Antibody Fv design against the Pseudomonas antitoxin YdaS

Target, YdaS of the YdaST toxin-antitoxin system: MTFDEALKHFGSGKAIGDALGVSTSRVSQCRSSGGFSYPMQCVLEKESGGRLVASRQDVPSAESVKGAVG

Starting Fv, numbered sequentially along each chain: VH: EVQLVESGGGVVQPGGSLRLSCAASGFTFSSYLMHWVRQAPGKGLEWVSVISASGRSSYYADSVKGRFSISRDDSKNSLYLQMNSLRTEDTALYYCAKEAFIPSDEGTGPNVVMDVWGQGTTVTVSS VL: QSVLTQPPSASGTPGQRVTISCSGSSSNIGSNGVNWYQQLPGTAPKLLIYSNNKRPSGVPDRFSGSKSGTSASLAISGLQSEDEADYYCAALDGSFTAVFGGGTKLTVL

Folding the sequences together gives this model.
């Protein structure tokens, strides 16, 4: 799910924070980063009873070195 | 077999309080959202409240907001409804219901499917 | 006053086909899955149809559901006396609220 889909479902950043068990500041950081991590999305999927669906395509892109291990 | 059994109903005066319980068995209680739905005598069904599987999210019908509180205790496989500041219009048969886990898809969109219901417990609010 | 509108009553004779309508809006039926519940006299509601047109195990195939736009319909073919019950449509309305139709009392003549 996208941040906007979660916001529409839960109604507020506070309600998203309650569902995730995190502060509203952390929810604001998720918004600024372009969405939720996949584990967070799985929590929101369960909290919404499946009305929101976790998708790896909705995970924010990380500027990281691809294929670098170490 | 999946079963839900409500209890705690009774007769109470306006302004009073009552706590309903719902005992669940036959499924992993902690995995499912749970609902309260009520039915006034001779009337239709009215959704009252829902609580998420984790218990961290709860929602209420406008008619009961601020007066009713839903909770769950997964260690006892039990759902509760604390009803405060009761009014005569709260008189009803109160059902608990289990929500099936049905992820939304493009064809149907989001859904709320109550697949198992209890037999209900009667609340009468009368002076 | 129900957000989802159903006729208050319907009737038919054994063997006939009866339909029960459910009218809503873009915030509920138009966007979300529609479910139907059967309530036999003196009993708890029972899930009859979910996700517009799907039957749970144990529900006869003479019960069917459909949805078009902001309206839904329950059809009962081969009507039987035991189908005499109240029928409710339901859907998510907006973000959080589950809403029921006002119910339809089906009489088998």
């Amino acid at each position: 799910m996208t941040f906007d889909e979660a916001l529409k479902h839960f109604g507020s950043g506070k309600a998203i924070g309650d569902a995730l068990g995190v502060s509203t500041s952390r929810v604001s950081q998720c918004r600024s980063s372009g969405g939720f991590s996949y584990p967070m999305q799985c929590v929101l999927e369960k909290e919404s009873g499946g009305r929101l669906v976790a998708s790896r395509q909705d995970v924010p892109s990380a500027e990281s070195v691809k294929g670098a291990v170490g | 077999e999946v079963q839900l059994v409500e209890s705690g109903g009774g007769v109470v005066q306006p302004g009073g309080s009552l706590r309903l319980s719902c005992a669940a068995s036959g499924f992993t209680f902690s995995s499912y959202l749970m609902h309260w739905v009520r039915q006034a005598p001779g009337k239709g069904l009215e959704w009252v409240s829902v609580i998420s599987a984790s218990g961290r999210s709860s929602y209420y019908a406008d008619s009961v907001k601020g007066r009713f509180s839903i909770s769950r205790d997964d260690s006892k496989n039990s759902l509760y409804l604390q009803m405060n500041s009761l009014r005569t219009e709260d008189t009803a048969l109160y059902y608990c219901a289990k929500e099936a886990f049905i992820p939304s898809d493009e064809g149907t969109g989001p859904n709320v499917v109550m697949d198992v219901w209890g037999q209900g417990t009667t609340v009468t609010v009368s002076s | 006053q129900s957000v989802l509108t159903q006729p208050p009553s319907a009737s038919g004779t054994p063997g006939q086909r009866v339909t029960i309508s459910c009218s809503g809006s873009s915030s509920n039926i138009g966007s979300n899955g529609v479910n139907w519940y059967q309530q036999l006299p003196g009993t708890a509601p029972k899930l009859l149809i979910y996700s517009n047109n799907k039957r749970p195990s144990g529900v006869p195939d003479r019960f069917s559901g459909s949805k078009s736009g902001t309206s839904a319909s329950l059809a009962i073919s081969g009507l039987q006396s035991e189908d005499e019950a109240d029928y409710y449509c339901a859907a998510l309305d907006g973000s959080f609220t589950a809403v029921f139709g006002g119910g339809t009392k089906l009489t088998v003549l």

All structures and outcomes described here were predicted by computation, and none has been checked by experiment.

Variant 1. Heavy-chain leucine 33, which lay in CDR-H1 against target Gly49, was changed to serine. The variant ranked far lower than the starting design, which remained the template for further changes. No reliable complex was predicted. Serine is short and polar, and it probably could not replace the nonpolar surface that leucine laid against the glycine loop.

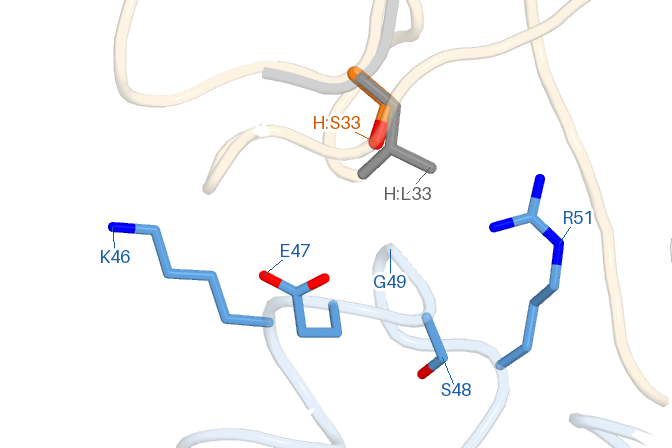
Heavy-chain leucine 33 to serine, overlaid on the template's pose near target Lys46 to Gly49 and Arg51, with the old side chain gray, the new one orange and target residues blue. These views use one predicted model apiece and draw its polar contacts as dashes; the text counts only contacts that most of the models share.

Variant 2. Two CDR-H2 changes were made together, heavy-chain serine 54 to arginine and tyrosine 59 to phenylalanine. Ser54 had hydrogen-bonded to target Glu47, while Tyr59 had grazed target Phe10. The pair ranked far lower, with no dependable placement on the target. Arginine may have been too long for the serine's site despite its complementary charge, but the loss of the tyrosine hydroxyl could also have mattered.

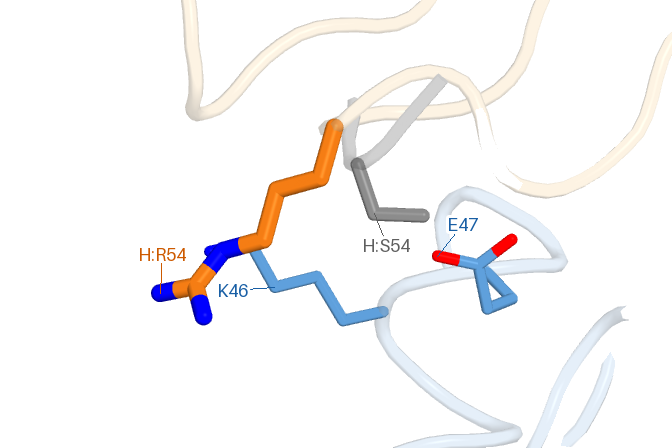
Heavy-chain serine 54 to arginine, overlaid on the template's pose beside target Lys46 and Glu47.

Variant 3. Heavy-chain serine 30, a CDR-H1 residue in faint contact with target Lys46, became glycine. The ranking was essentially unchanged, and the template stayed as it was. Glycine kept the same marginal contact, suggesting that the serine side chain had contributed little.

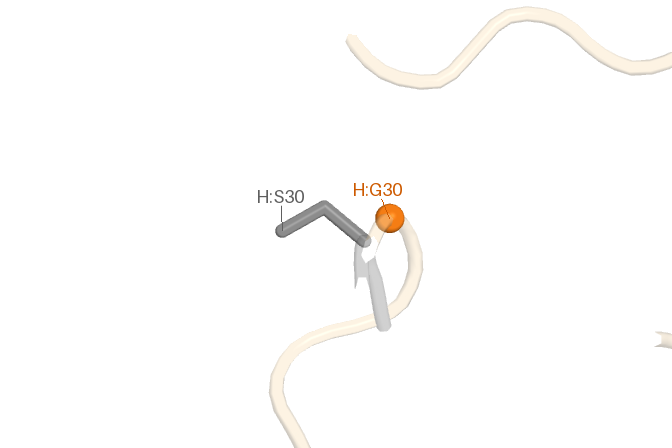
Heavy-chain serine 30 to glycine, with no target residue near enough to draw.

Variant 4. Heavy-chain serine 52 in CDR-H2 was changed to asparagine. The serine had rested against target Glu47 and hydrogen-bonded to it. This variant ranked lower and was dropped. Asparagine kept both interactions and the backbone of heavy-chain Ser54 gained a hydrogen bond to Glu47, but heavy-chain Arg56 lost its salt bridge to that glutamate. The larger side chain may have disturbed the close fit around it.

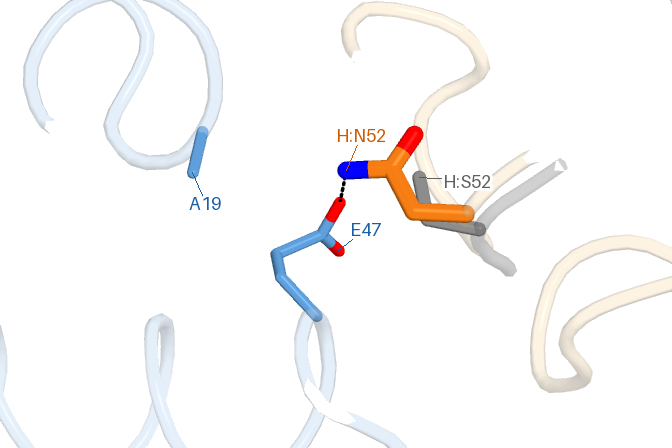
Heavy-chain serine 52 to asparagine, with target Ala19 and Glu47.

Variant 5. Light-chain serine 95 in CDR-L3 was changed to asparagine. It had hydrogen-bonded to the backbone of target Lys8 and leaned on His9. The result ranked level with the template and was not kept. Asparagine only brushed those residues, while the heavy-chain Ser54 backbone again bonded to target Glu47. Either the serine's contacts were worth little, or the gain elsewhere offset their loss.

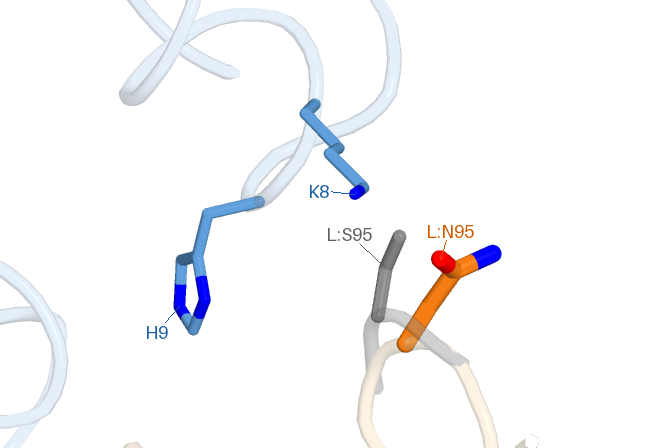
Light-chain serine 95 to asparagine, with target Lys8 and His9.

Variant 6. Heavy-chain serine 57 to asparagine, in CDR-H2, was combined with heavy-chain threonine 108 to serine, in CDR-H3. Ser57 had hydrogen-bonded to target Glu47, and Thr108 had no consistent contact. The combination ranked higher and became the template. Asn57 sat against target Phe10 and Ala19 and hydrogen-bonded to the backbone of Ala15 and Ala19, while Ser108 made no lasting contact. In the heavy chain, Tyr59 gained a hydrogen bond to the target Phe10 backbone, the Ser54 backbone bonded to Glu47, and Arg56 lost its salt bridge. The amide's reach to the target helix is a plausible explanation, although neither change was tried alone. Since variant 4 lost the same salt bridge, that loss did not by itself decide the ranking.

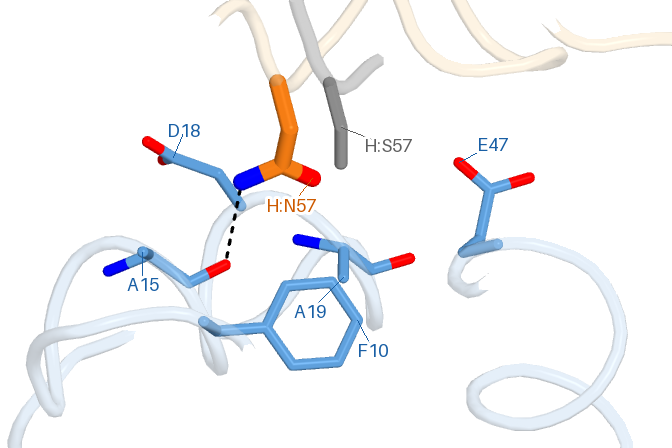
Heavy-chain serine 57 to asparagine, among target Phe10, Ala15, Asp18, Ala19 and Glu47.

Variant 7. Heavy-chain alanine 53 in CDR-H2, which lightly touched target Lys46 and Glu47, was changed to valine. Valine ranked higher and was carried forward. Its contacts were just as faint as alanine's, so they do not explain the gain.

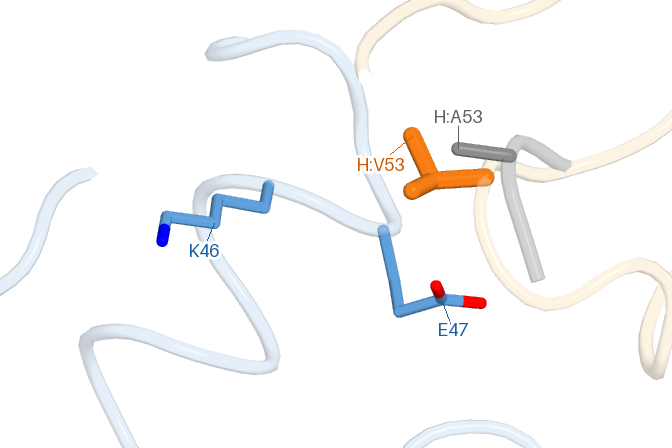
Heavy-chain alanine 53 to valine, with target Lys46 and Glu47.

Variant 8. Heavy-chain leucine 33 was changed to tyrosine. In this template the leucine skimmed target Lys46 to Gly49 and Arg51. The variant ranked far lower and was discarded, having yielded no trustworthy complex. Taken with variant 1, this suggests a space suited to a medium-sized nonpolar side chain, which serine underfilled and tyrosine crowded.

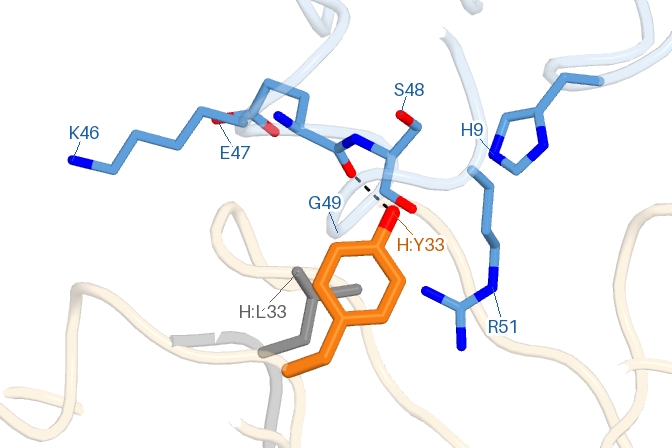
Heavy-chain leucine 33 to tyrosine, with target His9, Lys46 to Gly49 and Arg51.

Variant 9. Light-chain phenylalanine 96, which lay in CDR-L3 against target His9 and Phe10, became arginine. With this change the design ranked higher, giving a new template. Arginine preserved the packing and added hydrogen bonds to the backbone of target Lys8 and His9. Its long stem probably stood in for the ring, while its guanidinium group could donate to carbonyls near the helix end.

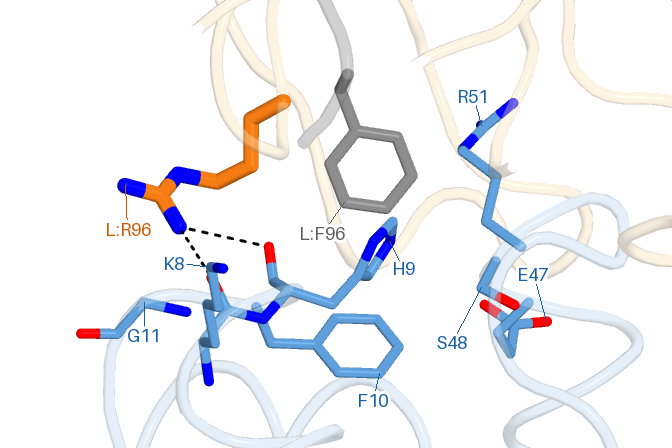
Light-chain phenylalanine 96 to arginine, with target Lys8 to Gly11, Glu47, Ser48 and Arg51.

Variant 10. Heavy-chain valine 53, in slight contact with target Lys46 and Glu47, was changed to serine. The two ranked about equally, and valine was retained. Serine formed a hydrogen bond to Glu47 without any clear net benefit. Because a small polar residue matched valine, the earlier gain over alanine is hard to attribute to nonpolar bulk alone.

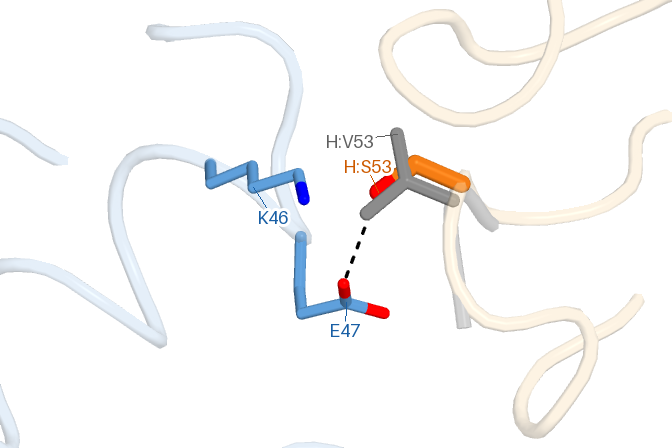
Heavy-chain valine 53 to serine, with target Lys46 and Glu47.

Variant 11. Light-chain serine 95, still bonded to the target Lys8 backbone and resting on His9, was changed to aspartate. This ranked higher and replaced the template. Aspartate packed against both residues and formed a salt bridge with Lys8, although heavy-chain Tyr59 lost its hydrogen bond to target Phe10. The similarly sized asparagine had made no difference in an earlier template, so the negative charge was the likely source of the gain.

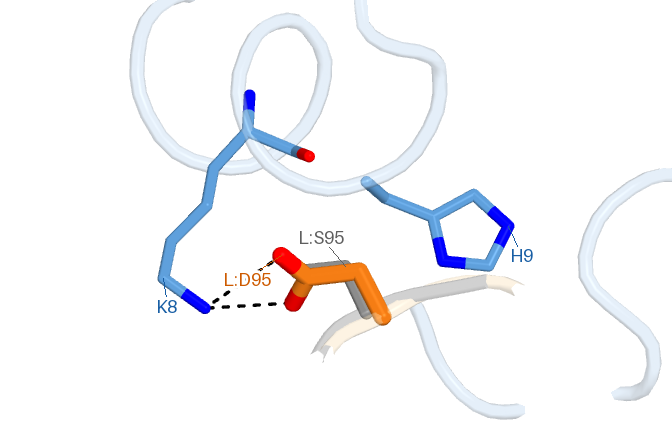
Light-chain serine 95 to aspartate, with target Lys8 and His9.

Variant 12. Heavy-chain asparagine 111 in CDR-H3, whose backbone hydrogen-bonded to target Arg51, was changed to lysine. The variant ranked lower and was set aside. Lysine had no stable target contact, and heavy-chain Ser104 lost its packing on Arg51 and a hydrogen bond to that residue's backbone. A positive charge near the arginine, or an altered loop shape, may have loosened this part of the interface.

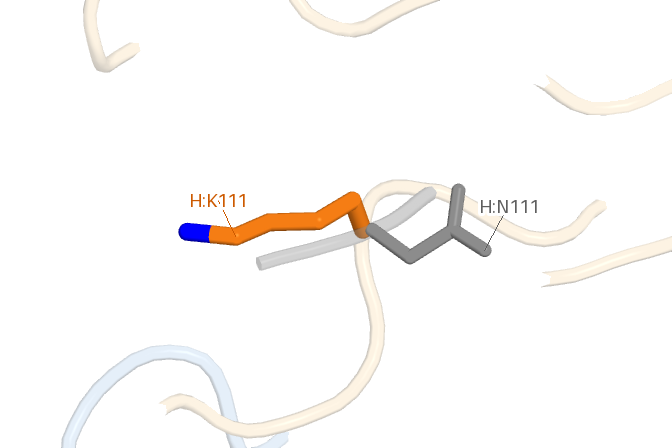
Heavy-chain asparagine 111 to lysine, with no target residue within drawing range.

Variant 13. Heavy-chain arginine 56 in CDR-H2 became glutamate. The arginine had lain against target Asp18 and hydrogen-bonded to the backbone of Asp18 and Ala19. Reversing the charge ranked far lower, so arginine stayed. Glutamate still touched Asp18, but put like charges together and lost the backbone bonds. Heavy-chain Asn57 came away from target Ala19 and light-chain Arg96 from Phe10, while heavy-chain Ser52 and Val53 settled against Glu47 and Lys46, respectively. Repulsion and the missing hydrogen-bond donors probably shifted the Fv on the target.

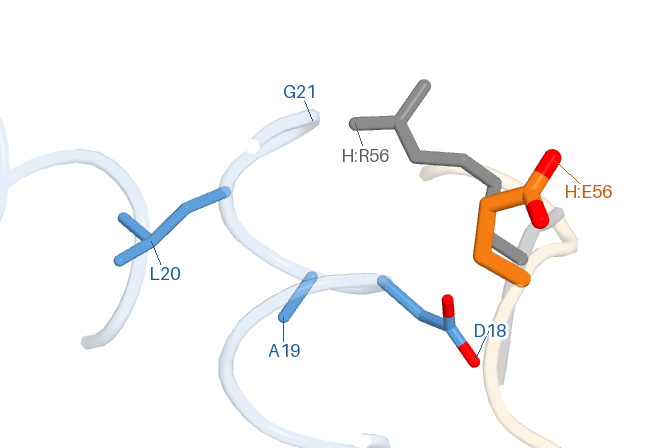
Heavy-chain arginine 56 to glutamate, with target Asp18, Ala19, Leu20 and Gly21.

Variant 14. Heavy-chain serine 52, hydrogen-bonded to target Glu47, was changed to aspartate. It ranked far below the template, and no convincing complex emerged. Aspartate presumably repelled the glutamate, adding a charge penalty to the poorer fit suspected for asparagine.

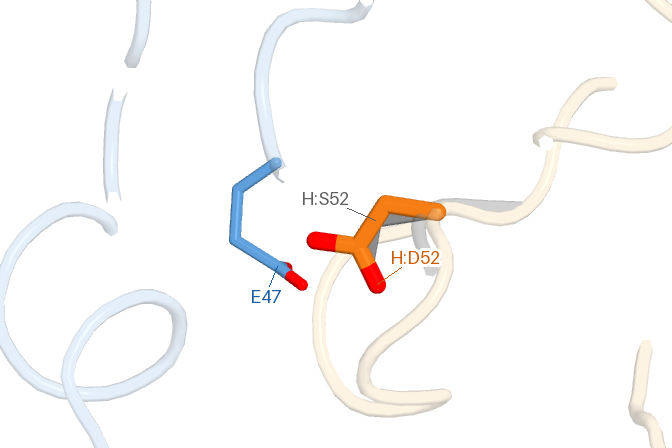
Heavy-chain serine 52 to aspartate, overlaid on the template's pose beside target Glu47.

Variant 15. Heavy-chain proline 103, a CDR-H3 residue that just reached target Gly50 and Val53, was changed to aspartate. The variant ranked far lower and was not adopted. Its position on the target could not be predicted reliably. Proline's light contacts hardly account for so large a drop, and its ring may instead have held the loop in shape.

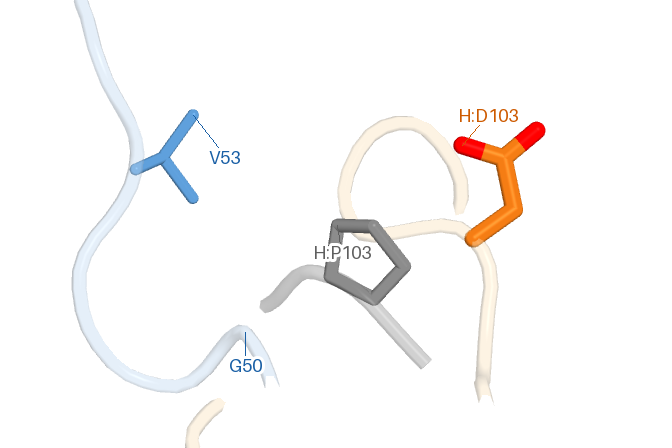
Heavy-chain proline 103 to aspartate, overlaid on the template's pose near target Gly50 and Val53.

The best design overall was variant 11, which ranked far higher than the start and had a confidently predicted interface. It carried heavy-chain Val53, Asn57 and Ser108 with light-chain Asp95 and Arg96.

Final sequence: VH: EVQLVESGGGVVQPGGSLRLSCAASGFTFSSYLMHWVRQAPGKGLEWVSVISVSGRNSYYADSVKGRFSISRDDSKNSLYLQMNSLRTEDTALYYCAKEAFIPSDEGSGPNVVMDVWGQGTTVTVSS VL: QSVLTQPPSASGTPGQRVTISCSGSSSNIGSNGVNWYQQLPGTAPKLLIYSNNKRPSGVPDRFSGSKSGTSASLAISGLQSEDEADYYCAALDGDRTAVFGGGTKLTVL

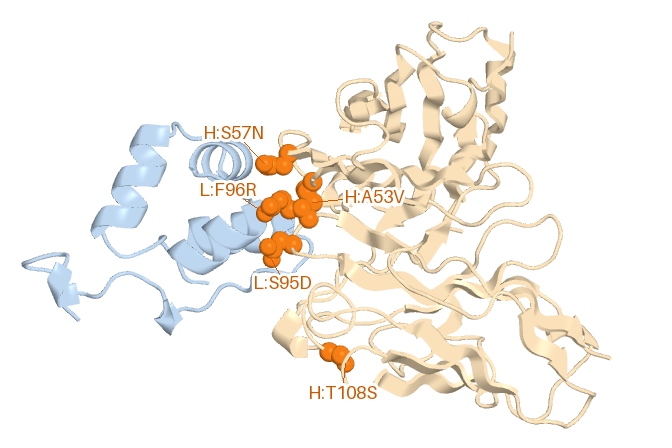
The whole final complex, with the target pale blue, the Fv pale orange and side chains that differ from the start as orange spheres.

Against this target, the predictions favored small hydroxyl side chains at heavy-chain 52 and 54 to bond with target Glu47. Beside them, heavy-chain Arg56 and Asn57 supplied hydrogen bonds to the target backbone at Ala15, Asp18 and Ala19, though Asn57 and the retention of Ser54 were only assessed alongside other changes. In the light chain, an acid at 95 suited target Lys8, and arginine at 96 combined packing on His9 and Phe10 with backbone hydrogen bonds. CDR-H3 held the region around target Arg51, with heavy-chain Glu99 forming a salt bridge and Phe101, Ser104, Asp105 and Pro110 to Val112 adding packing or hydrogen bonds.

The predictions also favored keeping heavy-chain Leu33 and Pro103, despite their light contacts, while heavy-chain 30 accepted glycine and 53 took valine or serine. They weighed against acids facing target Glu47 or Asp18, a larger side chain at heavy-chain 52, lysine at heavy-chain 111, and a small polar or large aromatic residue at heavy-chain 33.